Biochemist: What are we starting from, and how does it sit?

The target is an ABM domain-containing protein: MNYATIWEFLVPEDQQAAFEAAYGPDGPWARLFAQAPGFLEVRLLRSREQAGRYFTIDRWQSAAAFENFKSSFAGEYQALDQQLEGLASSEVPVGAFEEWPGQEDVR

The binder is an antibody Fv with heavy and light chains: VH: QVQLVQSGAEVKKPGASVKVSCKASGYTFLKHYINWVRQAPGQGLEWMGDILPGLDMIQYDKKFQGRVTMTRDTSISTAYMELSRLRSDDTAVYYCARLVAEVGGAISFDVWGQGTTVTVSS VL: DIQMTQSPSFLSASVGDRVTITCRASQGINNGLAWYQQKPEKAPKRLIYAADILSSGVPSRFSGSGSGTEFTLTISSLQPEDFATYYCQQLYGFTYTFGQGTKLEIK

Structure prediction before any mutation:
């Protein structure tokens, strides 16, 4: 099954543009994840109801693909995480999920 | 519409520096990498580095490390590339290009500036 | 760094011909490849991204194929306006490298 990790962030108004740059599908997180076998995509969701509230969804082909990424790129992950420290005022894991198999909805 | 508009042609002597500008419009400048690519006369495309304006995150190709500086001014949506200690083989057209992710996460350069000709002659 | 090798470097063909340009990566790059067309004294124009997805507004006679290390750009019926130089580019690694180019001339 495809595997997803979801995070919630609260981001101060003056940091939202930088946060969106870093955590969006064109950003450095997506660039790093794309180095790993089995990465699918990053999605960034911005709340329409609460300004400064975001979700990220990181999609992988399997939980094993994600665990292999964490072990293989631990140093790069830590370096990027340090570089981006302080962009959000709150960072909370929502959890890890198995995506229910869809019918044919591939591009 | 999305545009990247570059500064005009430059003629320089060896040992000088050149700073090329790339003004972005039609999109959120802070959210996309700007890449710099050069092309010597009759030669192919050569990637030089990139900058993510919203975070001032910068990467240089090792060939140019130590001679290139990429900066930006977010108040005017403009990226800059400065190349120092110019040599005659730095004569080229210099392009800026925007990196985007498409649906499915694939990245590419979707919009290019018109190019800036830099001539280095003794 | 990932090296990209195009072949041929130069190609002469007639209007209506089917032409094929190949690009080989020095290591696997999945589908992290784009094709660009450059006409004399003009900036490059994106033709194809993700190895095989046609950019909006690009004629359907252009197509891409391949994955991993071997990639192909095909023009099914060459038109006079297709006189140009074609470049592949990998966007899989941390740096983004181009093939050396294929100059296509009309006989």
């Amino acid at each position: 099954m495809n595997y997803a990790t979801i995070w919630e962030f609260l981001v101060p108004e003056d940091q939202q543009a930088a946060f969106e740059a870093a955590y969006g599908p064109d950003g450095p997180w997506a660039r790093l994840f794309a180095q790993a076998p089995g990465f699918l995509e990053v999605r960034l969701l911005r709340s329409r109801e609460q300004a400064g509230r975001y979700f990220t969804i990181d999609r992988w082909q399997s939980a094993a693909a994600f665990e292999n990424f964490k072990s293989s790129f631990a140093g790069e992950y830590q370096a990027l995480d340090q570089q981006l420290e302080g962009l959000a005022s709150s960072e909370v894991p929502v959890g890890a999920f198995e995506e229910w198999p869809g019918q044919e909805d591939v591009r | 519409q999305v545009q990247l508009v570059q500064s005009g042609a430059e003629v320089k002597k060896p040992g000088a520096s050149v700073k090329v500008s790339c003004k972005a419009s039609g999109y959120t400048f802070l959210k996309h990498y700007i890449n710099w690519v050069r092309q010597a006369p009759g030669q192919g495309l050569e990637w030089m580095g990139d900058i993510l304006p919203g975070l001032d995150m910068i990467q240089y190709d090792k060939k140019f490390q130590g001679r290139v500086t990429m900066t930006r001014d977010t108040s005017i949506s403009t990226a800059y590339m400065e190349l120092s200690r110019l040599r005659s083989d730095d004569t080229a057209v210099y392009y800026c290009a925007r990196l985007v992710a498409e649906v499915g996460g694939a990245i590419s350069f979707d919009v290019w500036g018109q190019g800036t000709t830099v001539t280095v002659s003794s | 760094d990932i090296q990209m090798t195009q072949s041929p470097s130069f190609l002469s063909a007639s209007v209506g011909d089917r032409v094929t340009i190949t690009c080989r990566a020095s290591q696997g790059i999945n589908n992290g490849l784009a094709w660009y067309q450059q006409k004399p004294e003009k900036a490059p124009k994106r033709l194809i991204y993700a190895a095989d997805i046609l950019s909006s507004g690009v004629p359907s006679r252009f197509s891409g194929s391949g994955s991993g290390t071997e990639f192909t750009l095909t023009i099914s019926s060459l038109q006079p306006e297709d006189f140009a130089t074609y470049y592949c580019q990998q966007l899989y690694g941390f740096t983004y490298t181009f093939g050396q180019g294929t100059k296509l001339e009309i006989k």

Structural biologist: The structures are computer models, and every effect on binding is predicted from them rather than measured. Numbering runs sequentially along each chain, not by an antibody scheme.

Target R31 forms a salt bridge with heavy D50, hydrogen-bonds to light Y96 and lies against heavy Y33. In CDR-H2, heavy L52, L55 and M57 cover a largely nonpolar patch including target A21, A22, P28, L80, L84 and L87. Heavy H32 and the backbone of heavy A101 hydrogen-bond to target D26, while CDR-L3 meets target Q35.

Biochemist: What does the first mutation, heavy L55F, do?

Structural biologist: Computed binding goes down sharply. The leucine nestles against target A22, L84 and L87, whereas the phenylalanine variant cannot be placed reliably. The ring may be too bulky for that patch, so leucine stays.

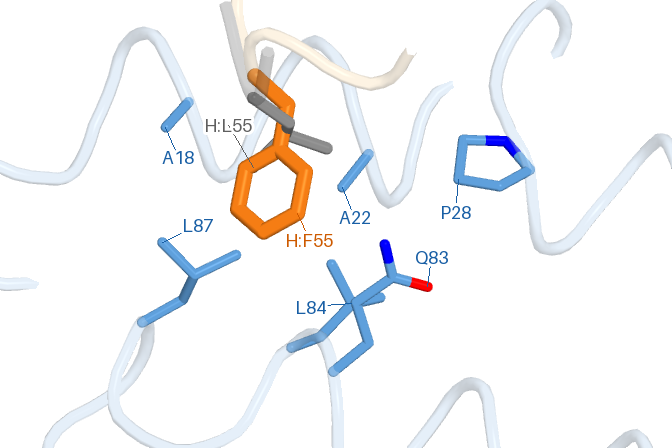
Heavy L55F near target A22, L84 and L87, with the old side chain gray, the new one orange and target residues blue. Here and below, any dashes link polar atoms that lie close in one sampled model; the text counts only contacts that most of the models share.

Biochemist: And heavy K31D, in CDR-H1?

Structural biologist: Computed binding goes up, making this the best design so far. The contacts do not explain it: lysine forms a salt bridge with target E20, and aspartate puts a like charge there instead. That salt bridge appears dispensable.

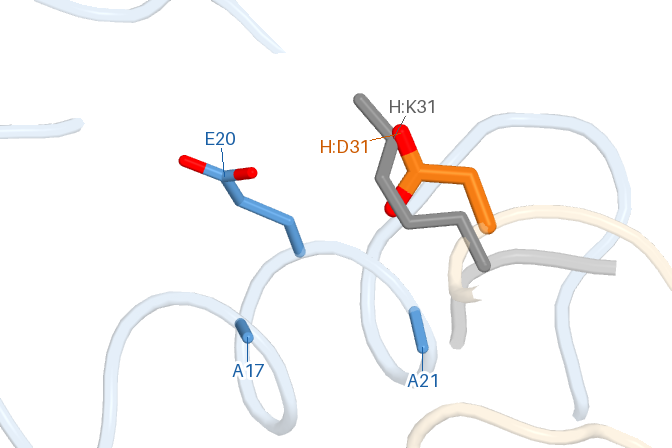
Heavy K31D beside target A17, E20 and A21.

Biochemist: How does heavy G104N fare in CDR-H3?

Structural biologist: It sends computed binding down, so glycine is kept. The glycine backbone hydrogen-bonds to target E41, while asparagine only grazes target L40, E41 and D105. Losing that bond is a plausible cause.

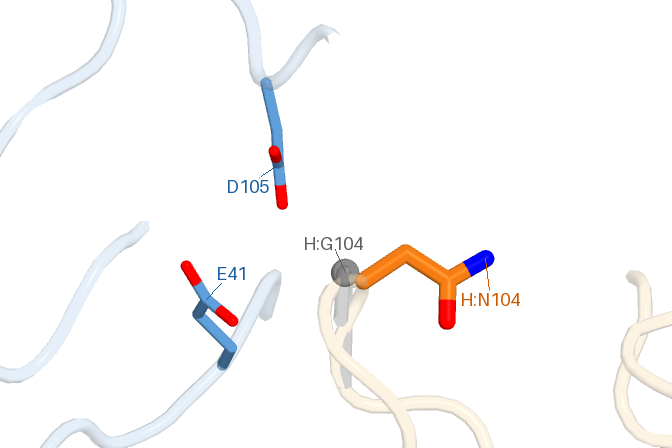
Heavy G104N with target E41 and D105.

Biochemist: What about heavy G54W?

Structural biologist: Computed binding drops a long way. This CDR-H2 glycine just brushes target A18 and A21, and tryptophan leaves the model without a trustworthy arrangement. There is probably no room for a large ring so near the target helix. Glycine stays.

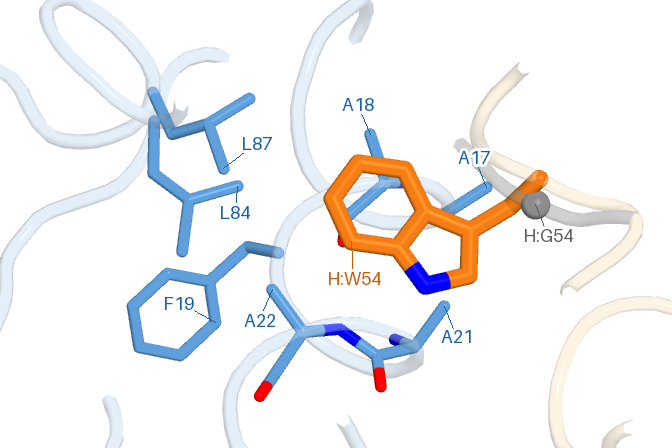
Heavy G54W, with the variant laid onto the earlier design's pose, near target A18, A21 and A22.

Biochemist: What happens with heavy D50T?

Structural biologist: Computed binding goes down steeply, and aspartate is retained. Its carboxylate pairs with target R31, a charge that neutral threonine cannot balance. The variant's position on the target is uncertain, but the result suggests that this salt bridge matters.

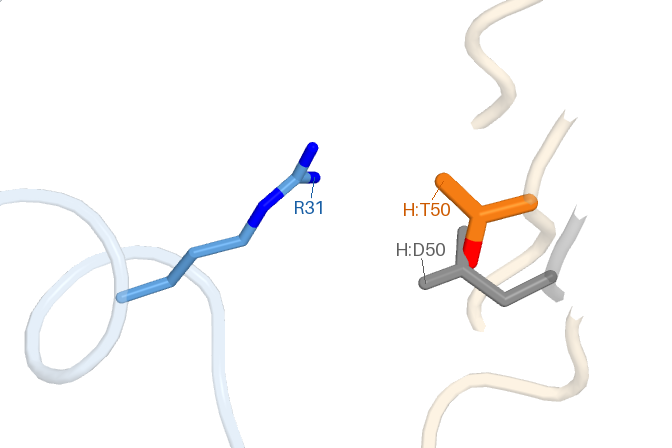
Heavy D50T beside target R31.

Biochemist: And light Y92G, in CDR-L3?

Structural biologist: Computed binding goes up by a wide margin, and the mutation joins heavy K31D in the best design so far. The tyrosine residue hydrogen-bonds with target Q35, whereas glycine hardly reaches target A34 and Q35. Elsewhere, light I53 now meets target R107 and the backbone of light F94 bonds to target R31, though heavy Y33 loses its contact with that arginine. Removing the ring may let the loop and its neighbours settle differently.

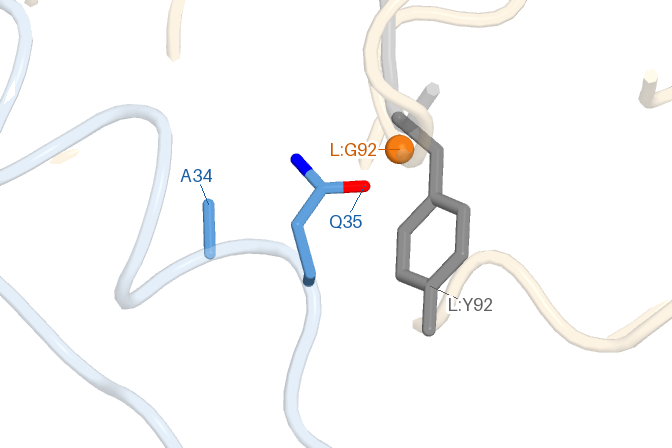
Light Y92G with target A34 and Q35.

Biochemist: What does the round with heavy A101I show?

Structural biologist: Computed binding goes up, so isoleucine is carried forward too. The backbone hydrogen bond to target D26 survives, and packing shifts from target P25 and D26 to D26, A30 and R31. Heavy Y33 regains target R31 and hydrogen-bonds to it, heavy G104 pairs backbones with target L40, and heavy D31 no longer sits close to target E20. Heavy L55 and L99 lose some packing, but the larger side chain seems to seat CDR-H3 better against the target helix.

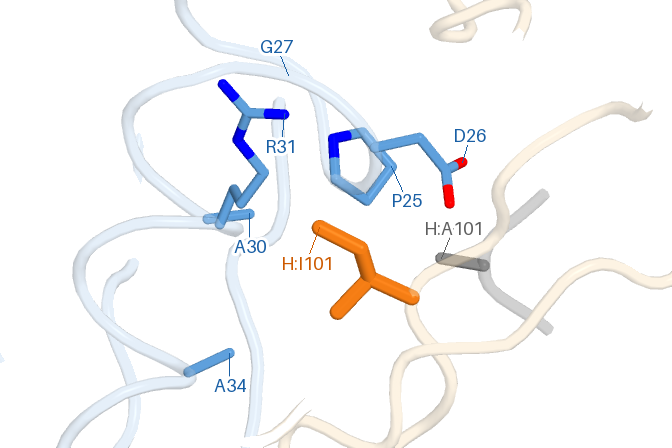
Heavy A101I among target P25, D26, A30 and R31.

Biochemist: How about heavy G105L?

Structural biologist: Computed binding falls markedly, and glycine stays. It lightly touches target A34, F39 and L40; leucine skims only L40, although heavy V103 picks up target E41. These small shifts hardly account for the drop. Perhaps the loop needs glycine's compactness or backbone freedom.

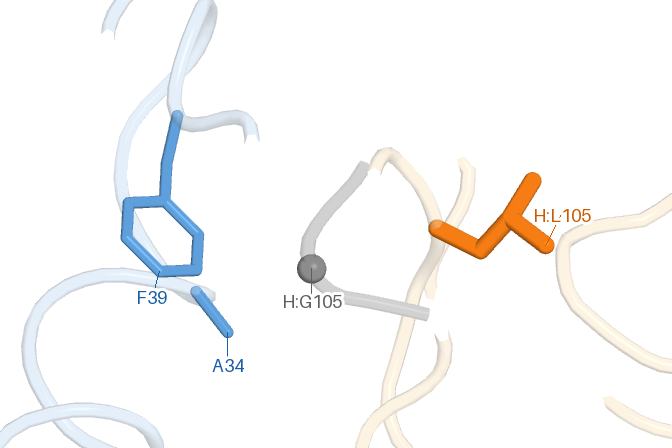
Heavy G105L near target A34 and F39.

Biochemist: And heavy V100T?

Structural biologist: Computed binding is about the same, so valine remains. Both residues make only glancing contact with target D26, which may be why exchanging a methyl for a hydroxyl matters little.

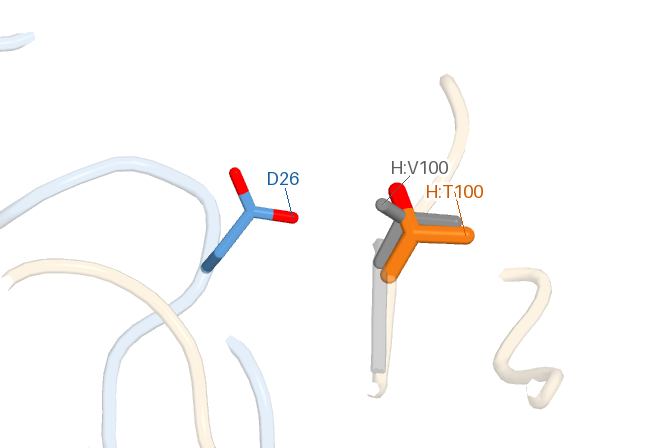
Heavy V100T beside target D26.

Biochemist: What comes of heavy I101V?

Structural biologist: Computed binding holds roughly steady. Valine keeps the backbone bond to target D26 but, being shorter, rests only on target A30. Heavy V103 gains target E41 and light N30 gains target P37, while heavy L55 loses target L84. These changes may cancel out, and isoleucine is kept.

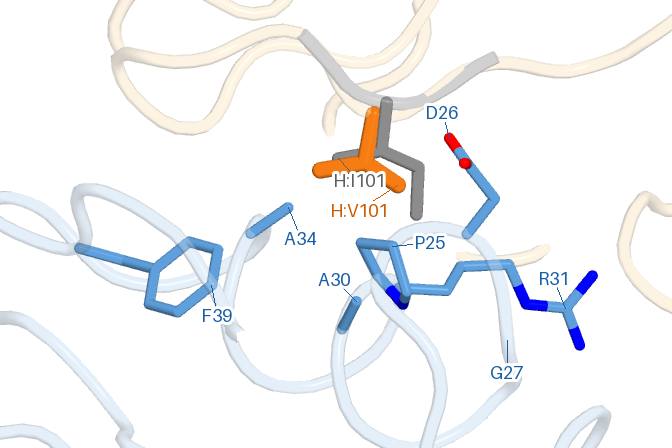
Heavy I101V with target D26, A30 and R31.

Biochemist: How does heavy L55I compare?

Structural biologist: There is little change in computed binding, and leucine stays. Leucine reaches target A18, A22, L84 and L87, isoleucine only A18. Taken with phenylalanine, this suggests that moderate aliphatic size matters more than any one contact.

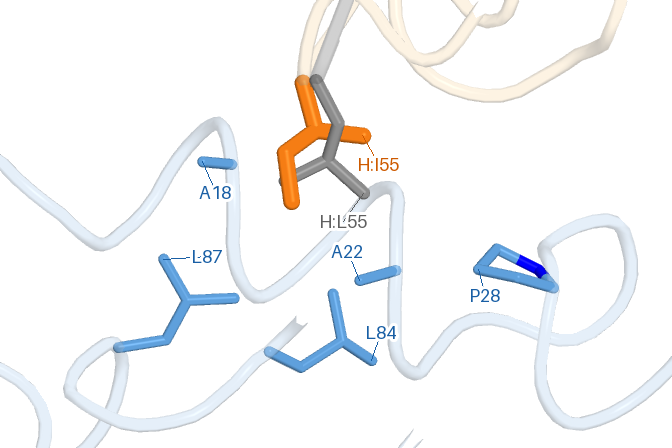
Heavy L55I near target A18, A22, L84 and L87.

Biochemist: And heavy I101P?

Structural biologist: Computed binding goes far down, so isoleucine remains. Proline lies against target P25 and D26, giving up the backbone bond to D26 and the packing with target A30 and R31. Heavy Y33 also loses its hydrogen bond to target R31, although the light chain gains contacts there, and heavy D31 again approaches target E20. Proline has no amide hydrogen to donate and constrains the backbone, which probably explains much of the loss.

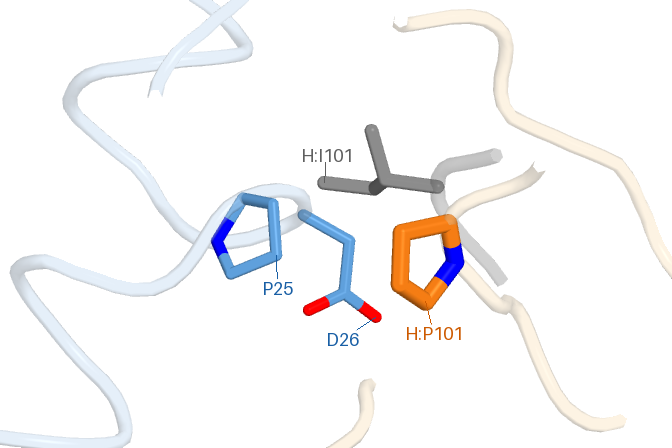
Heavy I101P, with the old binder laid onto the new pose, beside target P25 and D26.

Biochemist: What does heavy G104N do in the current background?

Structural biologist: Computed binding is essentially unchanged, and glycine is retained. Both residues make the backbone-to-backbone hydrogen bond with target L40. Earlier this mutation removed a bond to target E41, so its cost seems to depend on how the loop sits.

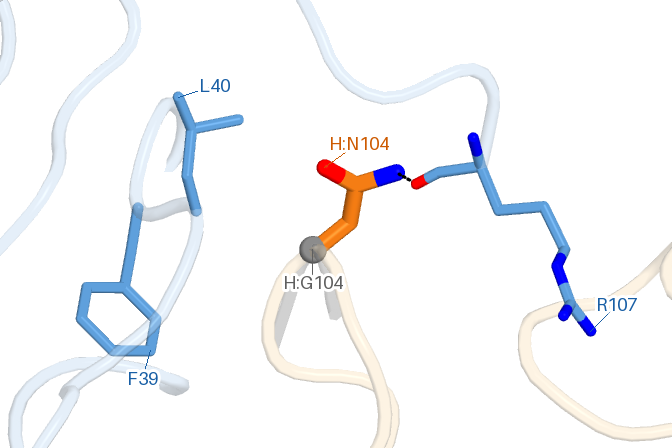
Heavy G104N with target F39, L40 and R107.

Biochemist: What about heavy I101L?

Structural biologist: Computed binding goes down, and isoleucine stays. Leucine keeps the backbone bond and the same target neighbours, D26, A30 and R31, so the contacts offer no explanation. Isoleucine and valine both branch at the beta carbon, a shape that may fit better here.

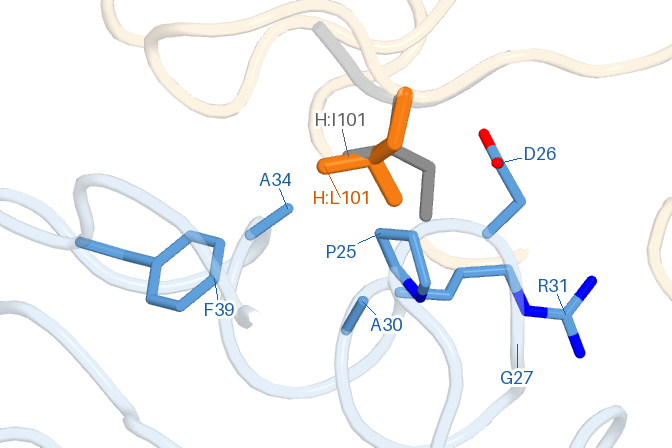
Heavy I101L among target D26, A30 and R31.

Biochemist: And light G93S?

Structural biologist: Computed binding stays about level, and the mutation is not adopted. Either residue hydrogen-bonds to target Q35 through its backbone, so the small side chain probably adds little.

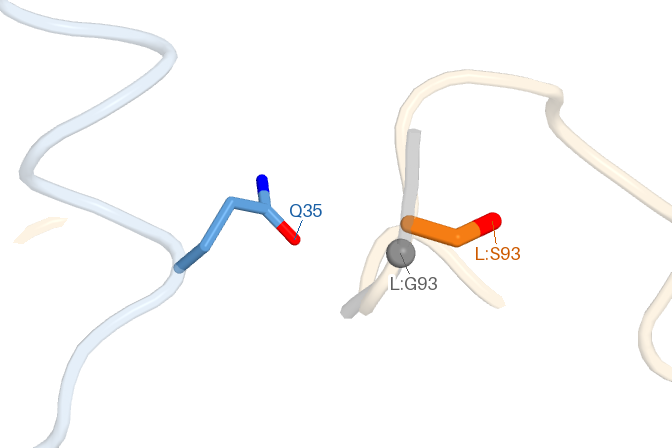
Light G93S beside target Q35.

Biochemist: Which design is best overall?

Structural biologist: The one with heavy K31D + heavy A101I + light Y92G. Its computed binding is far above the start's, and its interface is modelled with confidence.

Its sequence is: VH: QVQLVQSGAEVKKPGASVKVSCKASGYTFLDHYINWVRQAPGQGLEWMGDILPGLDMIQYDKKFQGRVTMTRDTSISTAYMELSRLRSDDTAVYYCARLVIEVGGAISFDVWGQGTTVTVSS VL: DIQMTQSPSFLSASVGDRVTITCRASQGINNGLAWYQQKPEKAPKRLIYAADILSSGVPSRFSGSGSGTEFTLTISSLQPEDFATYYCQQLGGFTYTFGQGTKLEIK

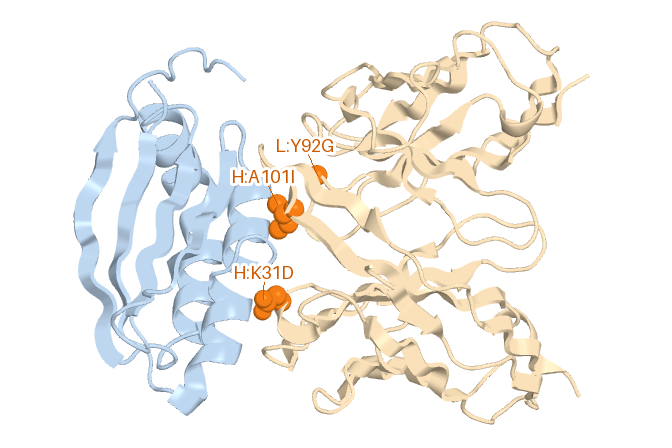
The whole final complex, with the target pale blue, the binder pale orange and side chains that differ from the start as orange spheres.

Biochemist: So what does this target want from a binder?

Structural biologist: The predictions favor surrounding target R31 with an acidic heavy D50, an aromatic heavy Y33 and nonpolar heavy I101 and I107. At heavy 101 they prefer isoleucine or valine, with a backbone free to bond to target D26. Heavy L52, M57 and a leucine or isoleucine at 55 cover the nonpolar patch, while light F94 lies against target L32, Q35, F73 and E76.

They also favor glycine over tyrosine at light 92, aspartate over lysine at heavy 31, and keeping the backbone bonds from heavy 104 to target L40 and light 93 to target Q35. They argue against bulk at heavy 54 or 105, phenylalanine at heavy 55, proline or leucine at heavy 101, and giving up the acid at heavy 50.